A binder for this site faces a mixed chemical problem. The surface is built largely from strands, where hydrophobic side chains lie among acidic ones and stretches of backbone are open to hydrogen bonding. Covering the greasy parts displaces water, but any polar group buried along the way needs a new partner.

The target is a PemK/MazF family toxin from a type II toxin-antitoxin system of a Gemmatimonadota bacterium, possibly just one domain of it, and the binder is a nanobody. Nothing here has been tested at the bench: structures and binding effects alike are a model's predictions.

Target sequence: MRQFDDDRGDPWVASVAEEDGGDYKGRFYLVLEGGGANRGHPAVALTDVRWNSLKTARRTLGTMSGVELRRRLRSALGRSRAP

Starting nanobody: QVQLQESGGGLVQAGGSLRLSCAASGGTSSIKAMAWFRQAPGKAREFAAGITVSSGSTDYEDSVKGRFTISRDNAKNTMYLQMNSLKPEDTAVYYCAARTLRLVEPIKIQIFYIYWGKGTQVTVSS

Predicted structure:
């Protein structure tokens, strides 16, 4: 997992989830979950960000910058803000 | 929206046993793991035991291994914690918690649990 702050300084956690339905390549994907003021926010599933293995997913997530994680969070929240 | 209700807490003498229950209701098909966390007076809330829904895999905090057994009844959407050989240091409020993602992270990591019960008091007297 990887902790980062959003643009407001509120904490989020980036982690890896696995799709249901079998053992196939690309089944691992990025998930963002809110903390602090964002606690209780529905998990943000970034199913466009995928990996073929857990090892690659952990390595890549560990090297992502906070800037990249905030950018992806902003983009996802912009898409999901509809009532 | 998942709702969790604990029961079975109470006062027991050291060496005794209790069985906690956590009934889940609401969108229970979304639950991927459930756990018990406990908070002793003046201490941080800590993992005690957890179980995955799909495989039934379990994990335990070291100080409760061999004494506590977690289980789940899928038909009733109810998780249980059998607590044997209770010690005064087991005195705490016990919280039921659930997470809804099939995360690769260990089931003991508290920040991934988004649904919580109100807790049930367990008091172990010497």
């Amino acid at each position: 997992m990887r902790q980062f702050d959003d643009d407001r300084g509120d904490p989020w956690v980036a982690s890896v989830a696995e799709e249901d339905g079998g053992d196939y390549k690309g089944r691992f994907y990025l998930v963002l979950e809110g903390g602090g003021a964002n606690r209780g926010h529905p998990a943000v599933a970034l199913t466009d960000v995928r990996w073929n293995s857990l090892k690659t997913a952990r390595r890549t997530l560990g090297t992502m910058s906070g800037v990249e994680l905030r950018r992806r969070l902003r983009s996802a929240l912009g898409r999901s803000r509809a009532p | 929206q998942v709702q969790l209700q604990e029961s079975g807490g109470g006062l027991v003498q050291a060496g005794g046993s209790l069985r906690l229950s956590c009934a889940a209701s609401g969108g229970t098909s979304s639950i991927k793991a459930m756990a018990w966390f406990r908070q002793a007076p003046g201490k941080a809330r800590e993992f005690a035991a957890g179980i995955t829904v799909s495989s039934g895999s379990t994990d335990y905090e070291d100080s409760v291994k061999g004494r506590f057994t977690i289980s789940r009844d899928n038909a009733k959407n109810t998780m249980y914690l059998q607590m044997n050989s209770l010690k005064p240091e087991d005195t705490a409020v016990y919280y039921c918690a659930a997470r809804t993602l099939r995360l690769v992270e260990p089931i003991k990591i508290q920040i991934f649990y988004i649904y919580w019960g109100k807790g049930t008091q367990v008091t172990v007297s010497s």

Residues are numbered sequentially along each chain, not by an antibody scheme. At the start, the nanobody's CDR3 loop makes nearly all the contact, while its Lys32 in CDR1 forms a salt bridge with target Asp20. Every swap below is in the nanobody's CDR3 and is judged against the baseline, the best design so far.

## Round 1: position 105

Q: What happens when E105A trims a glutamate to alanine?

A: The design comes out far behind in the prediction. Binder Glu105 packs against target Met1 and hydrogen-bonds to its backbone. Alanine's methyl group cannot make that bond, which may be why the model finds no convincing way to dock the variant.

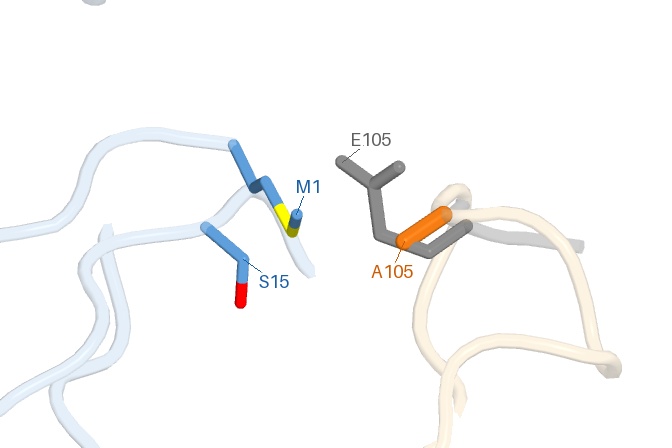
E105A near target Met1 and Ser15, with the old side chain gray, the new one orange and target residues blue. These views use one predicted model apiece and draw its polar contacts as dashes; the text counts only contacts that most of the models share.

## Round 2: position 112

Q: How does F112Y, which adds only a hydroxyl, fare?

A: Computed binding goes down sharply. Binder Phe112 rests on target Met1, Val13 and Ser15, whereas the tyrosine variant has no reliable placement. Perhaps the hydroxyl lacks room or a partner on this largely nonpolar patch.

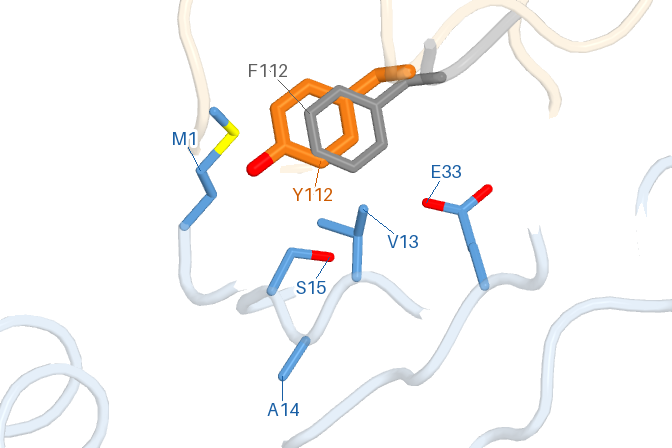
F112Y beside target Met1, Val13, Ser15 and Glu33.

## Round 3: position 105

Q: What about E105N, which puts a polar amide in place of the acid?

A: It is predicted to weaken binding greatly, and the complex is left uncertain. Asparagine can hydrogen-bond, but it is shorter than glutamate and neutral. Taken with the alanine result, this suggests that engaging target Met1 takes glutamate's reach, its charge, or both.

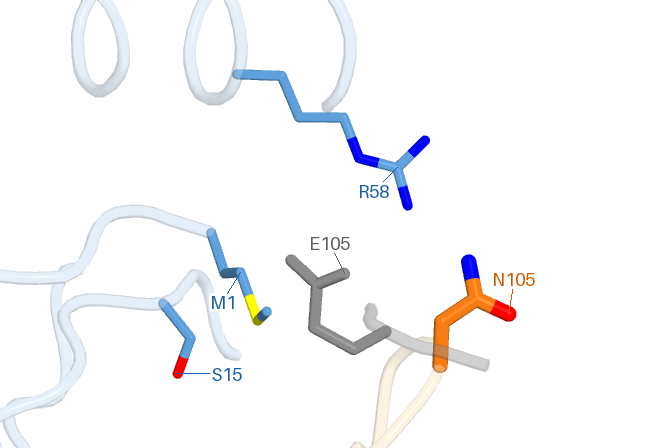
E105N with target Met1, Ser15 and Arg58.

## Round 4: position 111

Q: What follows when I111Y exchanges a branched side chain for a phenol ring?

A: The variant comes out ahead in the prediction and becomes the baseline. Binder Ile111 only packs, against target Met1 and Val13. Tyrosine gives up Met1, lies against Val13 and Glu33, and hydrogen-bonds to the backbone of Glu33, Gly34 and Gly35, while its own backbone bonds to target Arg39. Glycines leave the main chain accessible, so a ring with a polar tip plausibly suits this spot.

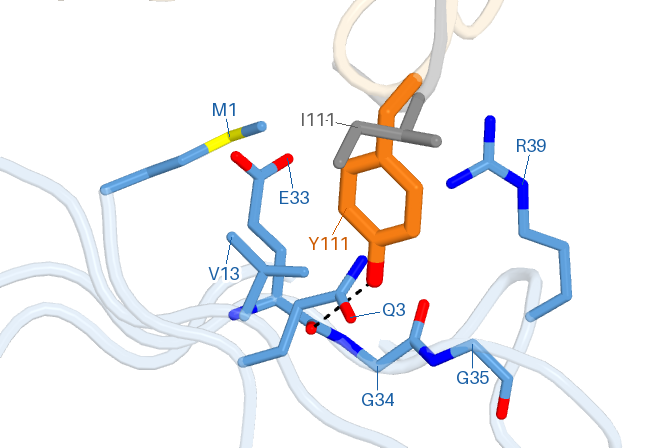
I111Y among target Met1, Val13, Glu33, Gly34, Gly35 and Arg39.

## Round 5: position 112

Q: With Tyr111 now next door, what does F112Y do?

A: Once again, computed binding falls steeply, with no dependable docking. In this baseline, binder Phe112 touches target Glu33 as well as Met1, Val13 and Ser15. A hydroxyl that finds partners at one position apparently need not find them at the next.

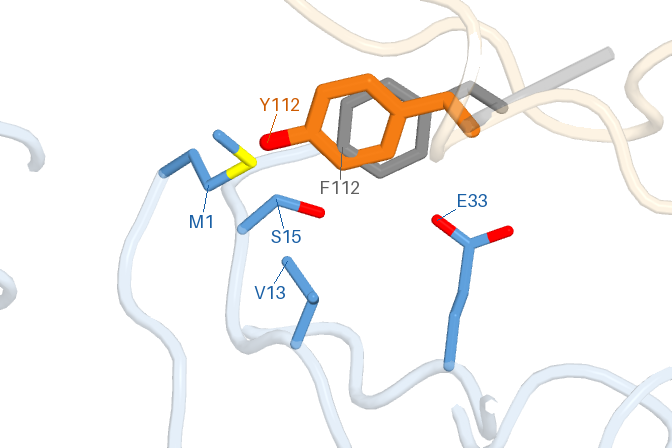
F112Y with target Met1, Val13, Ser15 and Glu33.

## Round 6: position 102

Q: What is the effect of R102V, from a long cation to a short hydrophobe?

A: The design lands far behind in the prediction. Binder Arg102 forms salt bridges with target Glu18 and Asp20, pairs backbones with Glu18, and bonds to the backbone of Glu19. Valine offers this acidic stretch no counter-charge, a likely reason the model cannot settle on a complex.

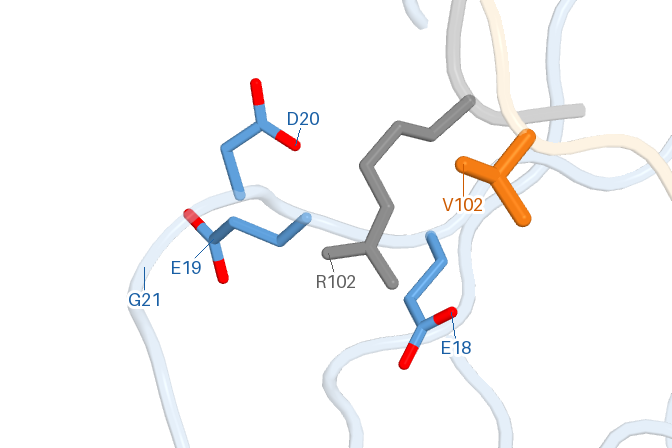
R102V facing target Glu18, Glu19 and Asp20.

## Round 7: position 111

Q: How does the design respond to an aspartate, Y111D?

A: Computed binding goes down heavily, and no trustworthy arrangement emerges. Aspartate lacks the ring that covers target Val13 and is probably too short to reach the backbone around Gly34. It may also be repelled by target Glu33.

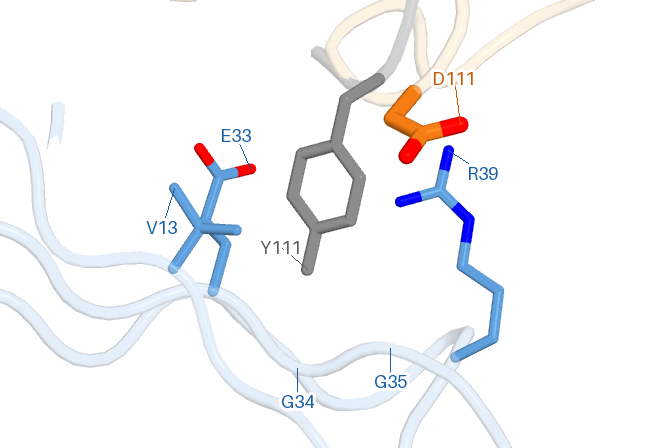
Y111D, laid onto the earlier design's pose, with target Val13, Glu33, Gly34, Gly35 and Arg39.

## Round 8: position 104

Q: What comes of enlarging a valine with V104F?

A: This swap is predicted to strengthen binding, so it joins I111Y in the baseline. Like valine, binder Phe104 packs on target Val16, Phe28 and Leu54, and its backbone bonds to Arg58. The ring also reaches Glu18, though the backbone pairing with Val16 disappears. Elsewhere, binder Leu101 gains contact with target Glu33, Tyr111 bonds to the backbone of target Val13, and Phe112 leaves target Ser15. Fuller coverage of a hydrophobic patch seems to outweigh the losses.

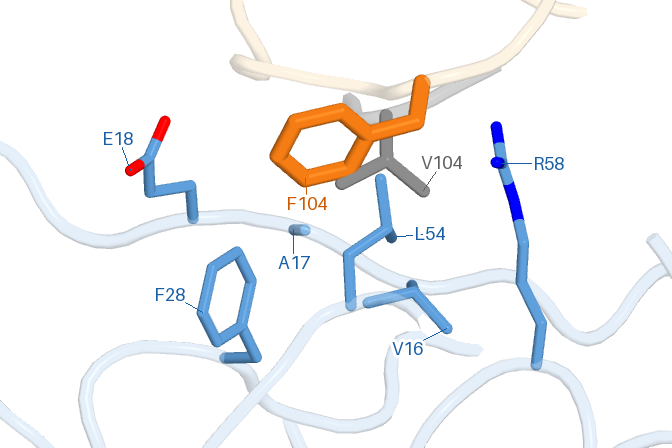
V104F against target Val16, Glu18, Phe28, Leu54 and Arg58.

## Round 9: position 111

Q: What does Y111T, a smaller hydroxyl-bearing residue, do?

A: Predicted binding weakens greatly. Threonine keeps only the packing on target Val13, and tyrosine's hydrogen bonds vanish. Binder Tyr113 also loses its backbone bond to target Arg39, and binder Arg45 ends up near that like-charged residue. The hydroxyl seems useful only when held out far enough.

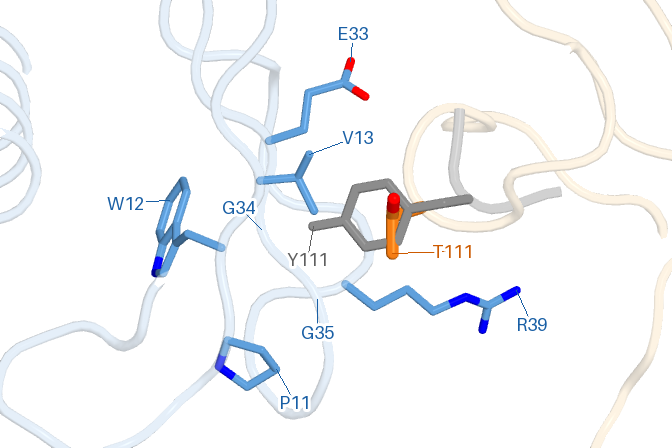
Y111T near target Val13, Glu33, Gly34, Gly35 and Arg39.

## Round 10: position 103

Q: How does L103I, a swap between isomers, turn out?

A: It comes out far behind in the prediction. Both residues pack on target Ala17. Elsewhere, binder Tyr111 loses its bond to target Val13, while Phe112 regains target Ser15. These small shifts do not explain so large a drop, although branching nearer the backbone might strain the loop.

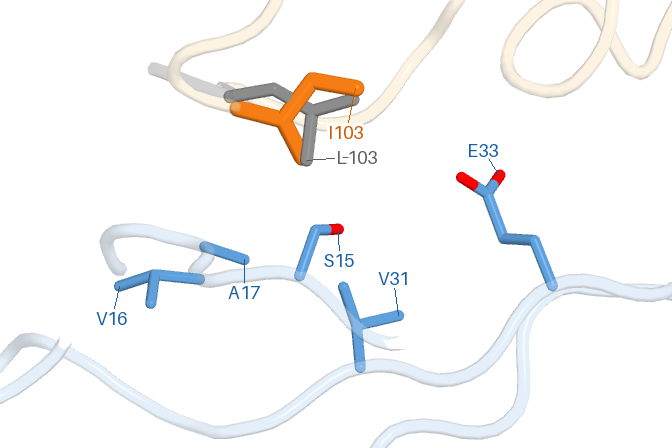
L103I with target Ser15, Val16, Ala17, Val31 and Glu33.

## Round 11: position 104

Q: What if F104G removes the side chain altogether?

A: Computed binding drops a long way. Glycine keeps the backbone bond to target Arg58 and restores the pairing with Val16, but all packing at this position is gone. Binder Leu101 and Tyr111 also stop packing on target Glu33. With phenylalanine ahead of valine and glycine far behind phenylalanine, nonpolar bulk appears to matter more here than the backbone pairing.

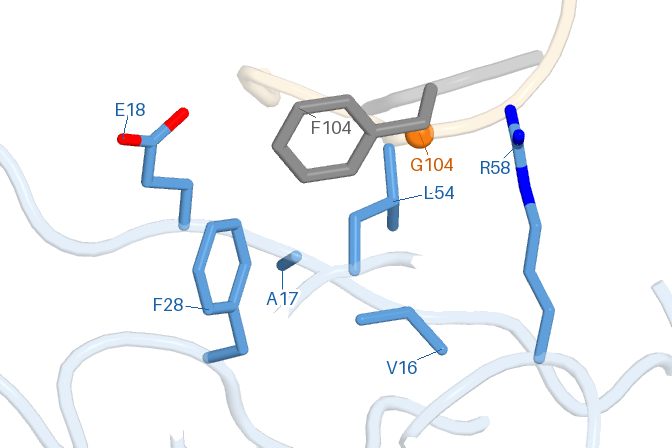
F104G by target Val16, Glu18, Phe28, Leu54 and Arg58.

## Round 12: positions 101 and 113

Q: What do L101N + Y113E do together?

A: The pair is predicted to weaken binding severely, and its position on the target is unresolved. In the baseline, binder Leu101 packs on target Val31 and Glu33, and the backbone of Tyr113 bonds to target Arg39. Asparagine could spoil that packing, and glutamate adds negative charge to an acid-rich interface, but neither can be blamed alone.

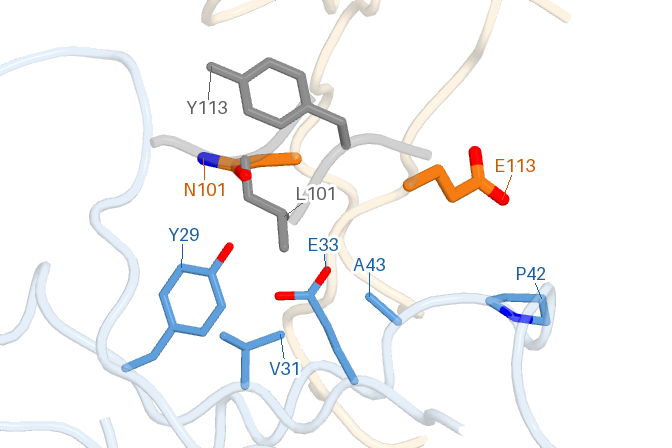
L101N + Y113E, laid onto the earlier design's pose, with target Tyr29, Val31, Glu33 and Ala43.

## Round 13: position 111

Q: Where does a long, positive side chain, Y111R, leave the design?

A: Far behind the baseline in the prediction. Arginine packs on target Val13 but forms no salt bridge with Glu33 and none of tyrosine's hydrogen bonds. Binder Tyr113 loses target Arg39 too. Length without the rigid ring is apparently not enough.

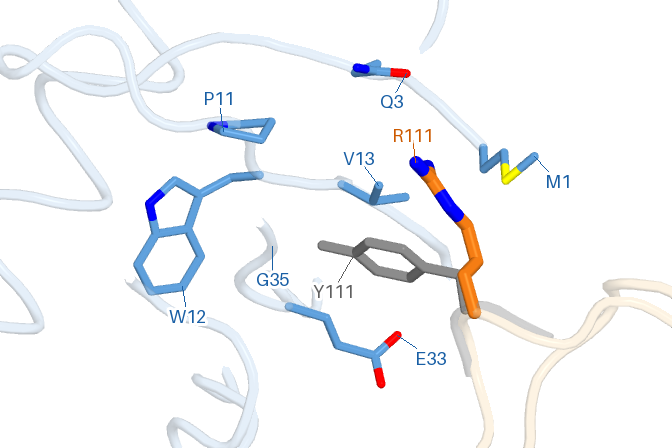
Y111R among target Met1, Trp12, Val13, Glu33 and Gly35.

## Round 14: positions 102 and 110

Q: What results from R102K + Q110E?

A: Computed binding goes up, and both swaps enter the baseline. Binder Lys102 keeps arginine's salt bridge, packing and backbone pairing with target Glu18, but lets go of Asp20. Binder Glu110, like the glutamine before it, only grazes target Arg39. Charge attraction there is conceivable, yet the contacts do not account for the gain, and neither swap can take sole credit.

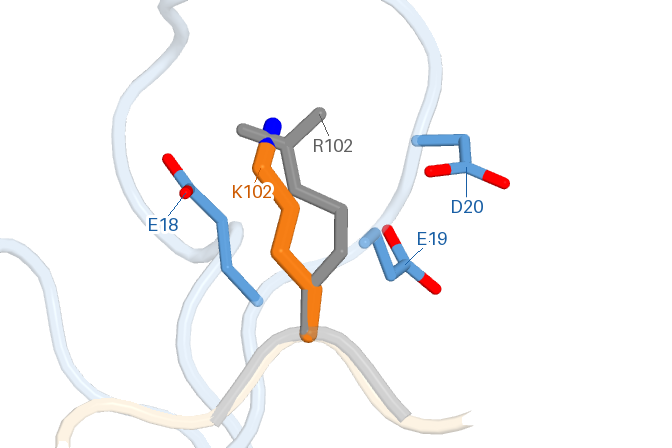
R102K beside target Glu18, Glu19 and Asp20.

## Round 15: position 103

Q: How does L103S, a small polar replacement, compare?

A: Predicted binding is much weaker, and the model cannot place the nanobody with assurance. Serine would offer little of leucine's nonpolar cover for target Ala17. Since isoleucine also falls far behind, leucine's particular shape probably counts along with its greasiness.

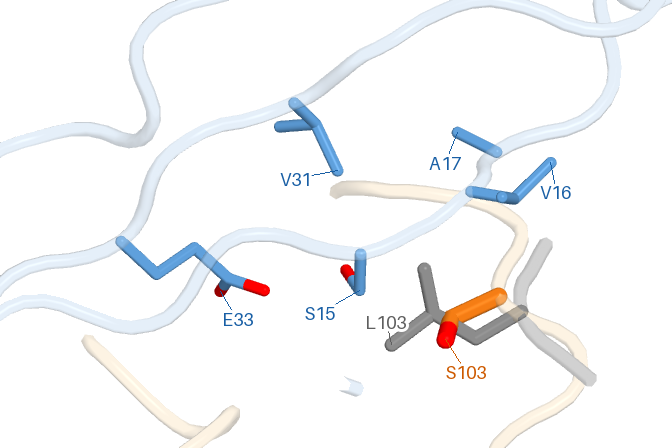
L103S near target Ser15, Val16, Ala17, Val31 and Glu33.

## Round 16: positions 113 and 115

Q: What happens when Y113L + Y115R replaces a pair of tyrosines?

A: The variant comes out behind in the prediction. Binder Leu113 lacks the backbone bond to target Arg39 and merely brushes Glu33, while position 115 makes no lasting contact either way. The loop seems to shift: binder Glu105 gains target Ser15 and Ile109 gains Met1, but Leu101 leaves Val31 and Glu33, and Phe104 leaves Val16. Which swap is responsible remains open.

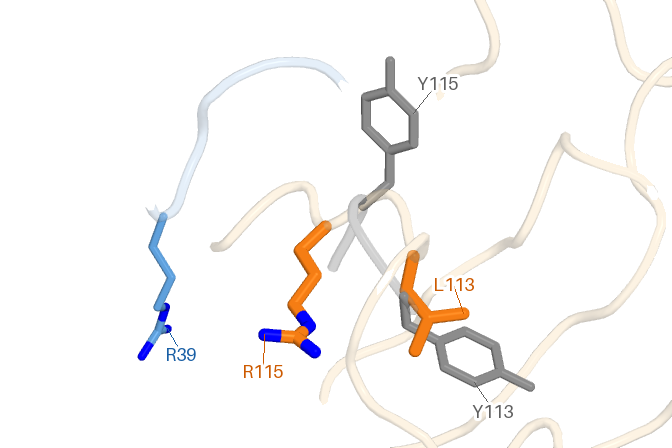
Y113L + Y115R with target Arg39.

## Round 17: position 111

Q: On the baseline carrying Lys102 and Glu110, what does Y111R do?

A: Computed binding again goes down sharply. Arginine only skims target Val13, Glu33, Gly34 and Gly35, and binder Tyr113 once more loses target Arg39. That suggests Tyr111 also helps position its neighbors.

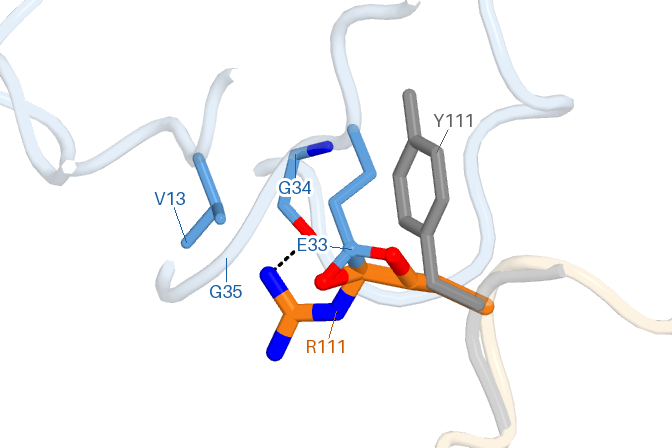
Y111R, with the old binder laid onto the new pose, by target Val13, Glu33, Gly34 and Gly35.

## Round 18: position 111

Q: And how does Y111T fare on this same baseline?

A: It is predicted to weaken binding greatly, this time without a credible docked structure. As before, threonine is probably too short to cover target Val13 and also reach the backbone from Glu33 to Gly35.

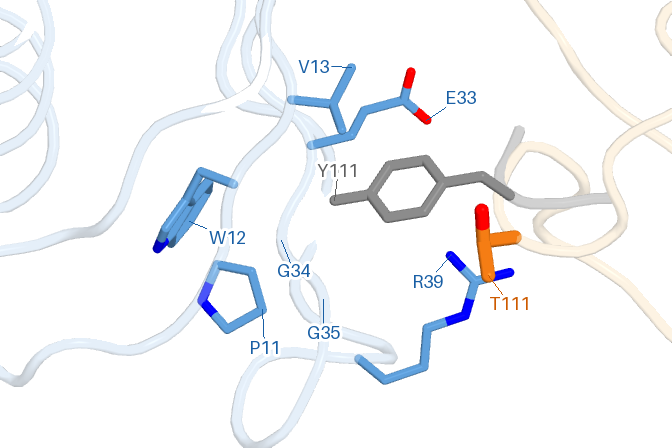
Y111T, laid onto the earlier design's pose, with target Val13, Glu33, Gly34, Gly35 and Arg39.

## What this target wants

The best design carries V104F + I111Y + R102K + Q110E. It comes out far ahead of the start in the prediction, though its modelled interface is only moderately confident.

Final nanobody: QVQLQESGGGLVQAGGSLRLSCAASGGTSSIKAMAWFRQAPGKAREFAAGITVSSGSTDYEDSVKGRFTISRDNAKNTMYLQMNSLKPEDTAVYYCAARTLKLFEPIKIEYFYIYWGKGTQVTVSS

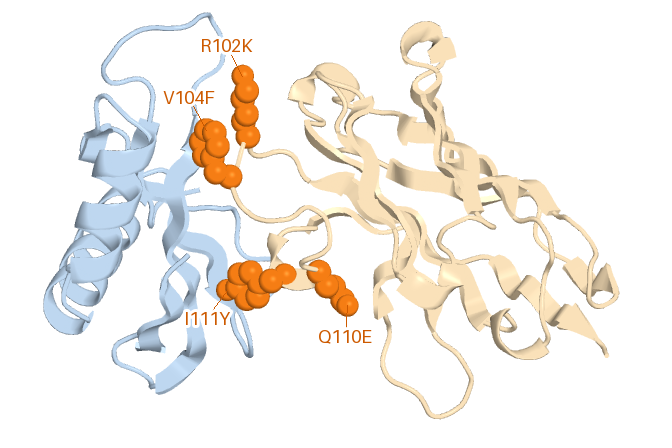
The whole final complex, with the target pale blue, the binder pale orange and side chains that differ from the start as orange spheres.

The predictions favor an interface carried by CDR3, with aromatic residues matched to their surroundings. Binder position 104 prefers phenylalanine over the patch of target Val16, Phe28 and Leu54. Position 111 prefers tyrosine, which covers target Val13 and bonds to the backbone from Glu33 to Gly35. Position 112 prefers plain phenylalanine, against target Met1 and Val13.

Around these, the predictions favor a long positive side chain at binder 102 for target Glu18, leucine at 103 on target Ala17, and glutamate at 105 for target Met1. Binder Leu101 and Tyr113 look worth keeping and Glu110 acceptable, although each was changed only in a pair. Binder Lys32, never varied, still meets target Asp20.

The changes to avoid, by the same predictions, are losing the charge at 102, stripping the side chain at 104, shortening 105, and putting small or charged residues at 111. Even conservative swaps, such as isoleucine at 103 or tyrosine at 112, can cost a great deal of computed binding.